# Substitutions in a minibinder against a bacterial DUF3592 domain-containing protein

The target was a bacterial DUF3592 domain-containing protein.

Target sequence: MGLFDRLSRKRHVPTEQDRRAHLEKNGRITDGSIVDTETDENGAEIAYYFYSVHGVDFESSERLTEEQMRDPLRYAPGAKVGVRYDPKNHGNSILV

Starting binder sequence: HGFRVKAYMQKGYEELVVEMEVFRIDEDGNEIEIFTIEYPVYLDDDELMELMEEKGRELEGEDEETREAFRRFFRRFFGLDEEDQ

Modelled complex:
Amino acid sequence: MGLFDRLSRKRHVPTEQDRRAHLEKNGRITDGSIVDTETDENGAEIAYYFYSVHGVDFESSERLTEEQMRDPLRYAPGAKVGVRYDPKNHGNSILV
Amino acid sequence: HGFRVKAYMQKGYEELVVEMEVFRIDEDGNEIEIFTIEYPVYLDDDELMELMEEKGRELEGEDEETREAFRRFFRRFFGLDEEDQ
């Protein structure tokens, strides 16, 4: 096995952007809600959200984009949101 | 009777990793941790199932309540529990 070939394949390890793109294309949508938010040291909003799949309750988090932060009431605690999750890995999700 | 999973994306060594902290919910509503697992986010379905089966074997030293909870979670997470009705 050529080392360069293996390293080249690993250079294309999925990024967070790749993960989001995959979920936008292939994810299943369900209803969720915002549990809480917090602001990190750089001023970015982190939203904690909740959803259920097959009777298992998931809590996950996502750093909100600048576009999402323009509508803070949409992602306020208690707000209803869409969640897109991977049907093959239910813990892998994004806010819609 | 229920389960809570706290699932977060994390940077692994050279890959994007899912970390899941899995809890059972007792009759008082308390979250009691059963196990934690980390795996590459795009692990094949079969590979994920095998990895969780391996995690289950690592729990052989735990009490029966924990092992039972893991088995219930495994069936529910992979959509296998409807045939046990």

All structures and binding effects described here were computed rather than measured.

## 1. R4E, E14D, D45L

Given R4E, E14D and D45L, the mutant was expected to fall far short of the starting design in binding. In the binder's first strand, R4 had rested against target F50, whereas E4 lay against target D57 and near E59, probably incurring charge repulsion. L45 gave up the salt bridge to target K88, and D14 lost only a glancing contact. Either change of charge could have been costly, and the starting design remained the current lead.

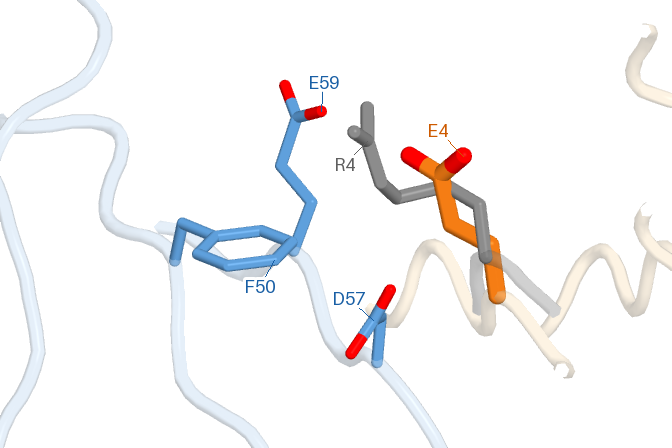
R4E near target F50, D57 and E59, with the old side chain gray, the new one orange and target residues blue. These views use one predicted model apiece and draw its polar contacts as dashes; a bond that most other predictions lack is treated as absent in the text.

## 2. G12E, D45Q, F77Y

With G12E, D45Q and F77Y in the binder, affinity was predicted to rise. Y77 kept the ring contact with target F58, also met target H90, and hydrogen-bonded to its backbone. Q45 lost the salt bridge to target K88, and neither residue at position 12 steadily engaged the target. The added hydroxyl offered a possible explanation, but its effect was not isolated. All three substitutions were carried forward.

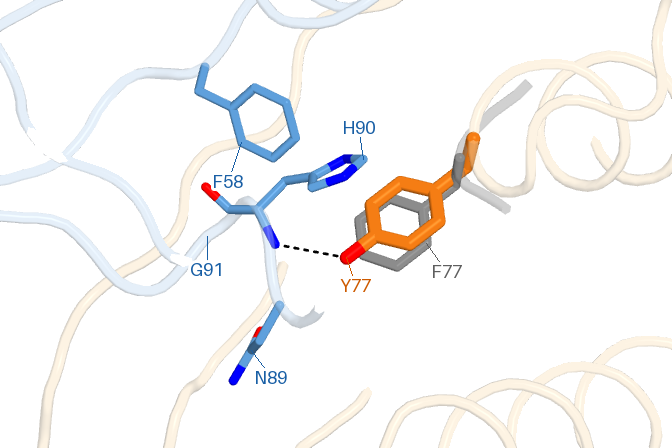
F77Y beside target F58, N89, H90 and G91.

## 3. R4F, V5I, L16K

For the R4F, V5I, L16K mutant, modelled binding deteriorated sharply. Binder L16 had lain against target T15 and R19. In a shifted pose, K16 formed several hydrogen bonds and a salt bridge to target E62, but placed its positive charge near R19. Binder Y39 also lost its hydrogen bond to target N89. I5 preserved valine's contacts, while F4 lay against acidic target D57 and E59. Repulsion and displacement may have outweighed the new bonds, and the mutant was discarded.

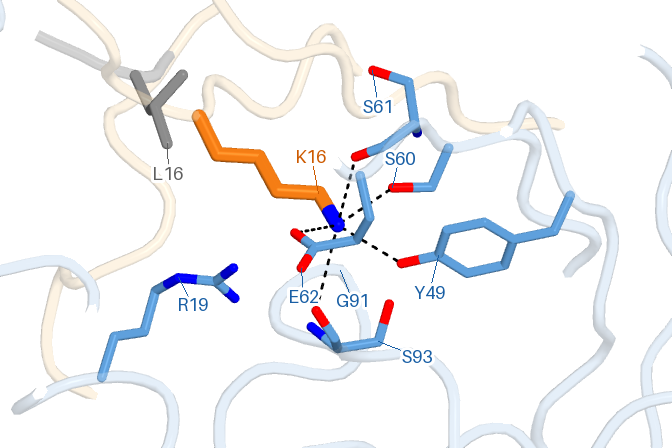
L16K, with the old binder overlaid on the new pose, near target R19, Y49, S60, S61, E62 and S93.

## 4. V41Y, Y77H

The V41Y, Y77H mutant was predicted to bind much less tightly than the current lead and was dropped. Y41 reached target P14 but lost the hydrogen bond from its backbone to target N89, suggesting that the larger ring fitted this loop poorly. H77 bonded to target N89 instead of the H90 backbone. The two effects could not be separated.

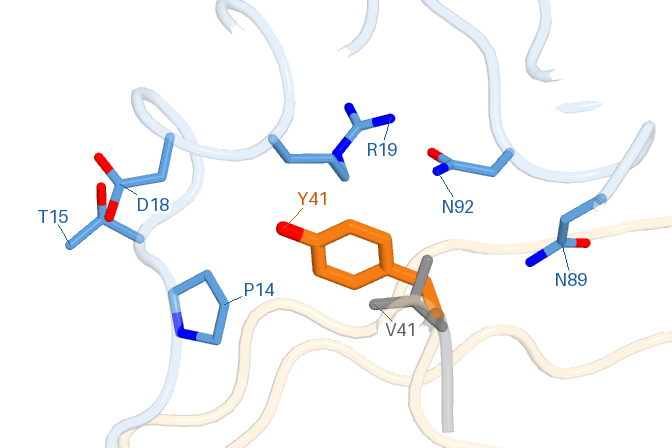
V41Y among target P14, T15, D18, R19, N89 and N92.

## 5. Y13D, Y39F

Given Y13D and Y39F, the mutant was expected to roughly equal the current lead in binding. Lacking the hydroxyl, F39 lost the hydrogen bond to target N89 and only grazed that residue. Position 13 had no stable contact before or after. The bond seemed dispensable, although new contacts from binder F3 and Y42 may have compensated. Neither substitution was kept.

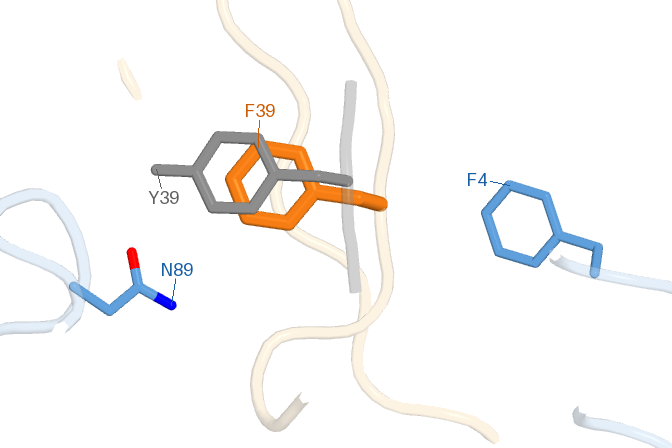
Y39F with target F4 and N89.

## 6. Y13K, E14G, Y77F

With Y13K, E14G and Y77F in the binder, affinity was predicted to hold about steady. Loop positions 13 and 14 had little or no contact in either form. F77 retained target F58 but lost both interactions with H90, which cast doubt on the hydroxyl as the sole source of the gain in mutant 2. The current lead was unchanged.

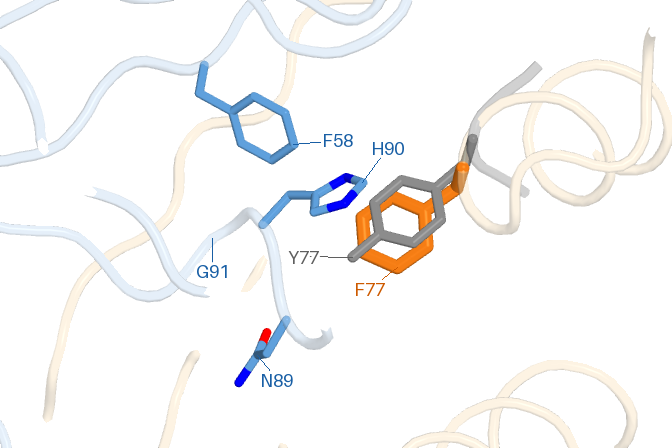
Y77F beside target F58, N89, H90 and G91.

## 7. K6H, R76N

For the K6H, R76N mutant, computed binding deteriorated. The long side chain of binder R76 had lain along target G55 and V56, whereas the shorter N76 merely brushed H54 and V56. Position 6 stayed in marginal contact with target E59. The pose shifted, and binder Y8 lost its interactions with target Y48, E59 and S60, which may explain the decline. The mutant was set aside.

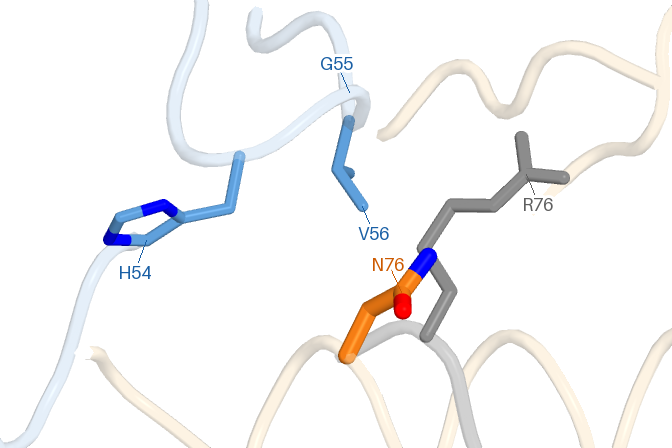
R76N near target H54, G55 and V56.

## 8. Y13D, L16Y, F73W

The Y13D, L16Y, F73W mutant was predicted to bind far less tightly than the current lead and was rejected. It could not be placed reliably on the target, so no new contacts could be assigned. Y13D had been tolerated in mutant 5, directing suspicion to the enlarged side chains. These may have crowded the sites where binder L16 had met target T15 and R19, and binder F73 had met target V56.

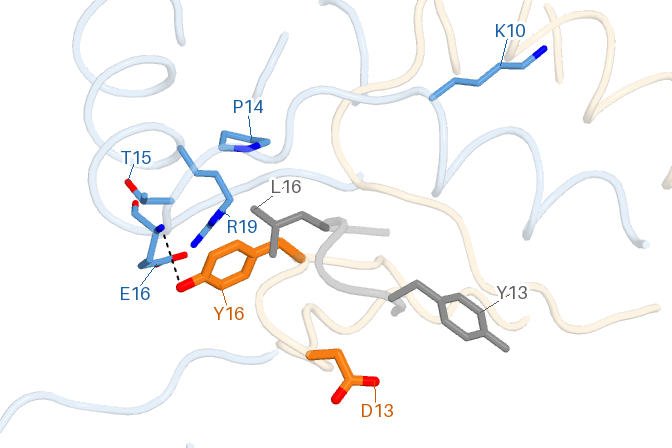
L16Y and Y13D with target K10, P14, T15, E16 and R19.

## 9. F3Y, M9L

Given F3Y and M9L, binding was expected to fall well short of that of the current lead. L9 touched target R19 as methionine had, but Y3 lost the main-chain hydrogen bond with target D57. Binder R4 and R76 also lost contacts, and Y77 changed hydrogen-bond partners. Fraying at the end of the paired strand was a plausible cause, though neither substitution was tested alone. Both were dropped.

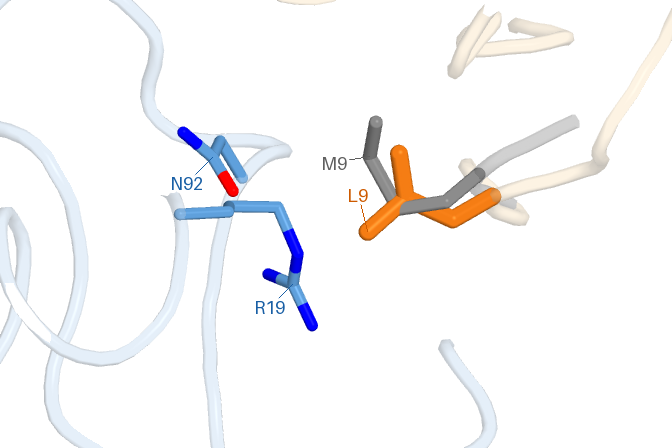
M9L beside target R19 and N92.

## 10. Y8E, E14S, V41L

With Y8E, E14S and V41L in the binder, affinity was predicted to fall steeply. Binder Y8 had contacted target Y48, S60 and S61 and hydrogen-bonded to E59, whereas E8 made no lasting contact. L41 reproduced valine's interactions, and position 14 stayed peripheral. Replacing a broad aromatic surface with a carboxylate near an acidic strand was therefore the likeliest cause. The current lead was retained.

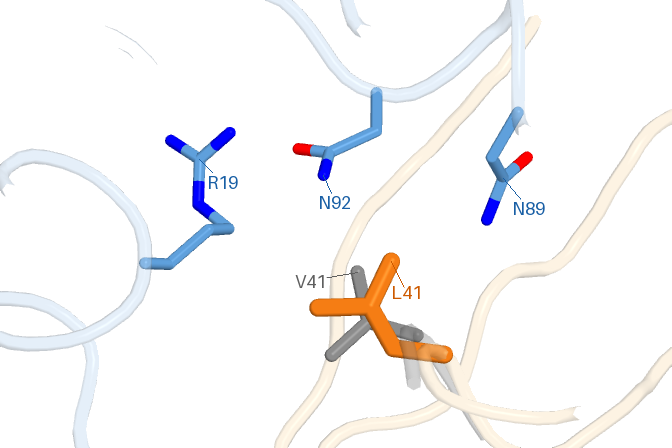
V41L near target R19, N89 and N92.

## 11. V5Y, Y42W

For the V5Y, Y42W mutant, predicted binding deteriorated greatly, and no dependable pose emerged. Binder V5 had sat against target V56 and F58 while its backbone paired with D57 and E59, and binder Y42 had touched target P14. Extra bulk at either site might have prevented docking, but there were no new contacts to confirm this. Neither substitution was kept.

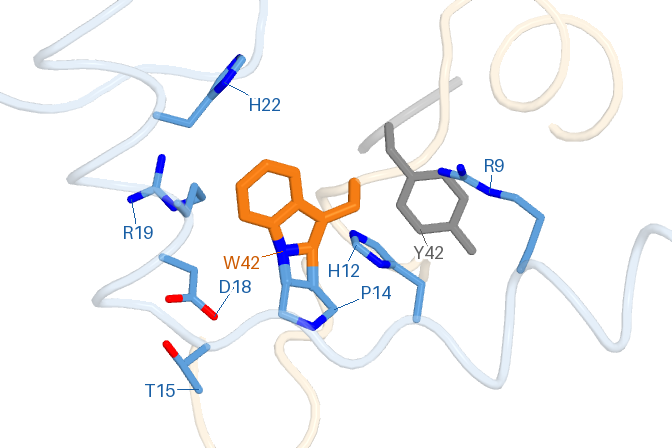
Y42W with target R9, H12, P14, T15, D18, R19 and H22.

## 12. F3L, E68R

The F3L, E68R mutant was predicted to bind about as well as the current lead, which it did not replace. L3 preserved the main-chain bond with target D57, and position 68 remained out of steady contact. Binder L16 and R76 gained interactions while R4 and Y8 lost some. Together with mutant 9, this suggested that backbone pairing mattered more at position 3 than an aromatic ring.

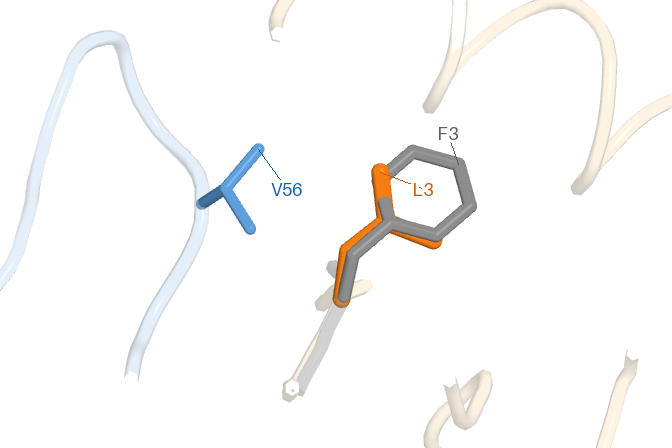
F3L beside target V56.

## 13. R4K, Y42F, R76V

Given R4K, Y42F and R76V, the mutant was expected to bind about on a par with the current lead. K4 kept the positive charge and formed a salt bridge with target E59, and F42 added target D18 and H22 to the P14 contact. V76 only skimmed target H54 and V56. Gains and losses may have cancelled, but R76 appeared not to be essential. The substitutions were not adopted.

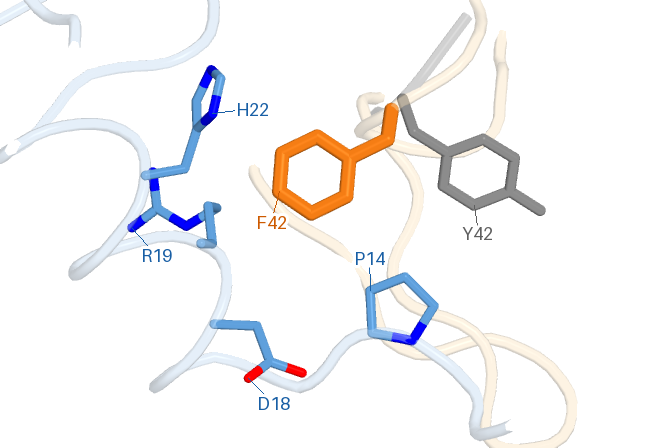
Y42F among target P14, D18, R19 and H22.

## 14. V5Y, Y13D

With V5Y and Y13D in the binder, affinity was predicted to drop sharply, and the mutant was discarded. As in mutant 11, the complex could not be modelled with confidence. Because both carried V5Y, and Y13D had been tolerated in mutant 5, tyrosine at position 5 was the probable cause. Its ring may have been too large to fit against target V56 and F58 while the strands stayed paired.

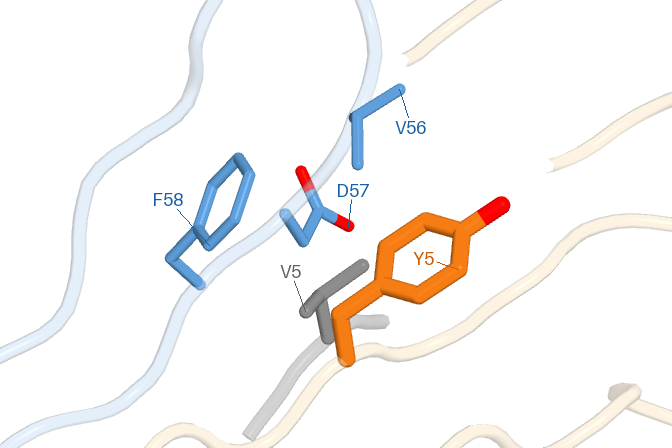
V5Y with target V56, D57 and F58.

## 15. V18L, Q45E

For the V18L, Q45E mutant, modelled binding improved. In the binder's second strand, V18 had scarcely reached target N89, whereas the longer L18 settled against G91 and N92. E45 made fuller contact with target K88 and offered a complementary charge, although no salt bridge was seen. Closer packing and electrostatic attraction may both have contributed, and this mutant became the current lead.

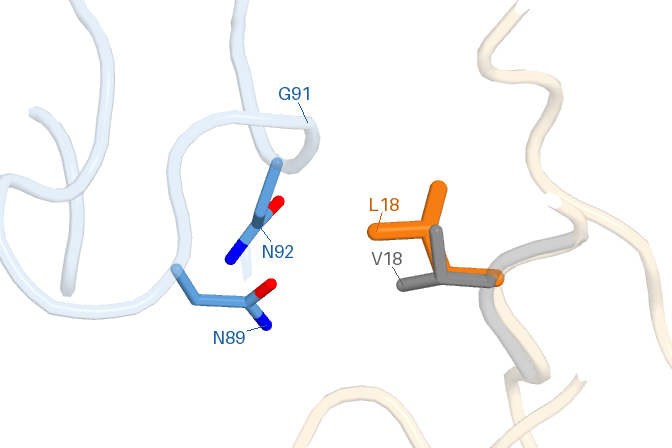
V18L near target N89, G91 and N92.

## 16. L18V, E45N

The L18V, E45N mutant was predicted to bind far less tightly than the current lead and was not kept. V18 withdrew from target G91 and N92, while N45 still touched target K88 but lacked the negative charge. This supported the interpretation of mutant 15, again without separating the two positions.

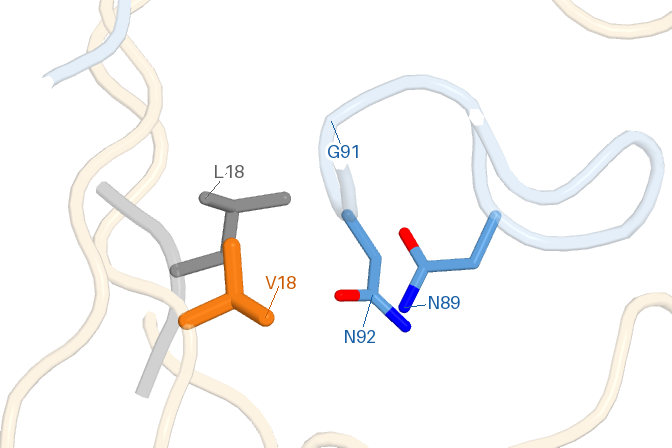
L18V near target N89, G91 and N92.

## Final design and the target's preferences

The best design was mutant 15, which differed from the start by G12E, V18L, D45E and F77Y. It was predicted to bind far better than the starting design, with a confidently modelled interface.

Final binder sequence: HGFRVKAYMQKEYEELVLEMEVFRIDEDGNEIEIFTIEYPVYLDEDELMELMEEKGRELEGEDEETREAFRRFFRRYFGLDEEDQ

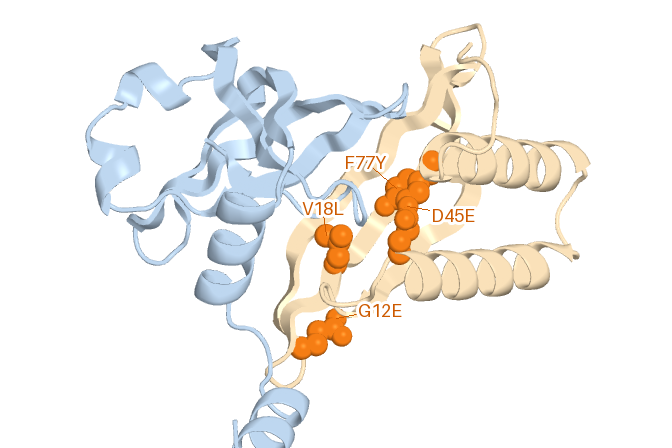
The final complex, with the target pale blue, the binder pale orange and side chains that differ from the start as orange spheres.

The predictions favored a binder whose first strand paired with target D57 and E59 through the backbone of positions 3, 5 and 7. This strand was best served by phenylalanine or leucine at 3, arginine or lysine at 4 near the acidic target residues, a compact valine at 5, and tyrosine at 8 against target Y48, S60 and S61.

Around that strand, the predictions favored binder L16 against target T15 and R19, and the combination of binder L18 against target G91 and N92 with binder E45 beside target K88. An aliphatic residue at binder position 41 preserved the backbone bond to target N89. Binder F73 covered target V56, and either tyrosine or phenylalanine at 77 covered target F58. Binder positions 13, 14 and 68 appeared permissive, and phenylalanine was tolerated at 39 and 42.

The clearest substitution to avoid was V5Y. The predictions also disfavored mutants with glutamate at 4 or 8, lysine or tyrosine at 16, or tyrosine at 3 or 41, although each of these was tested only alongside other substitutions.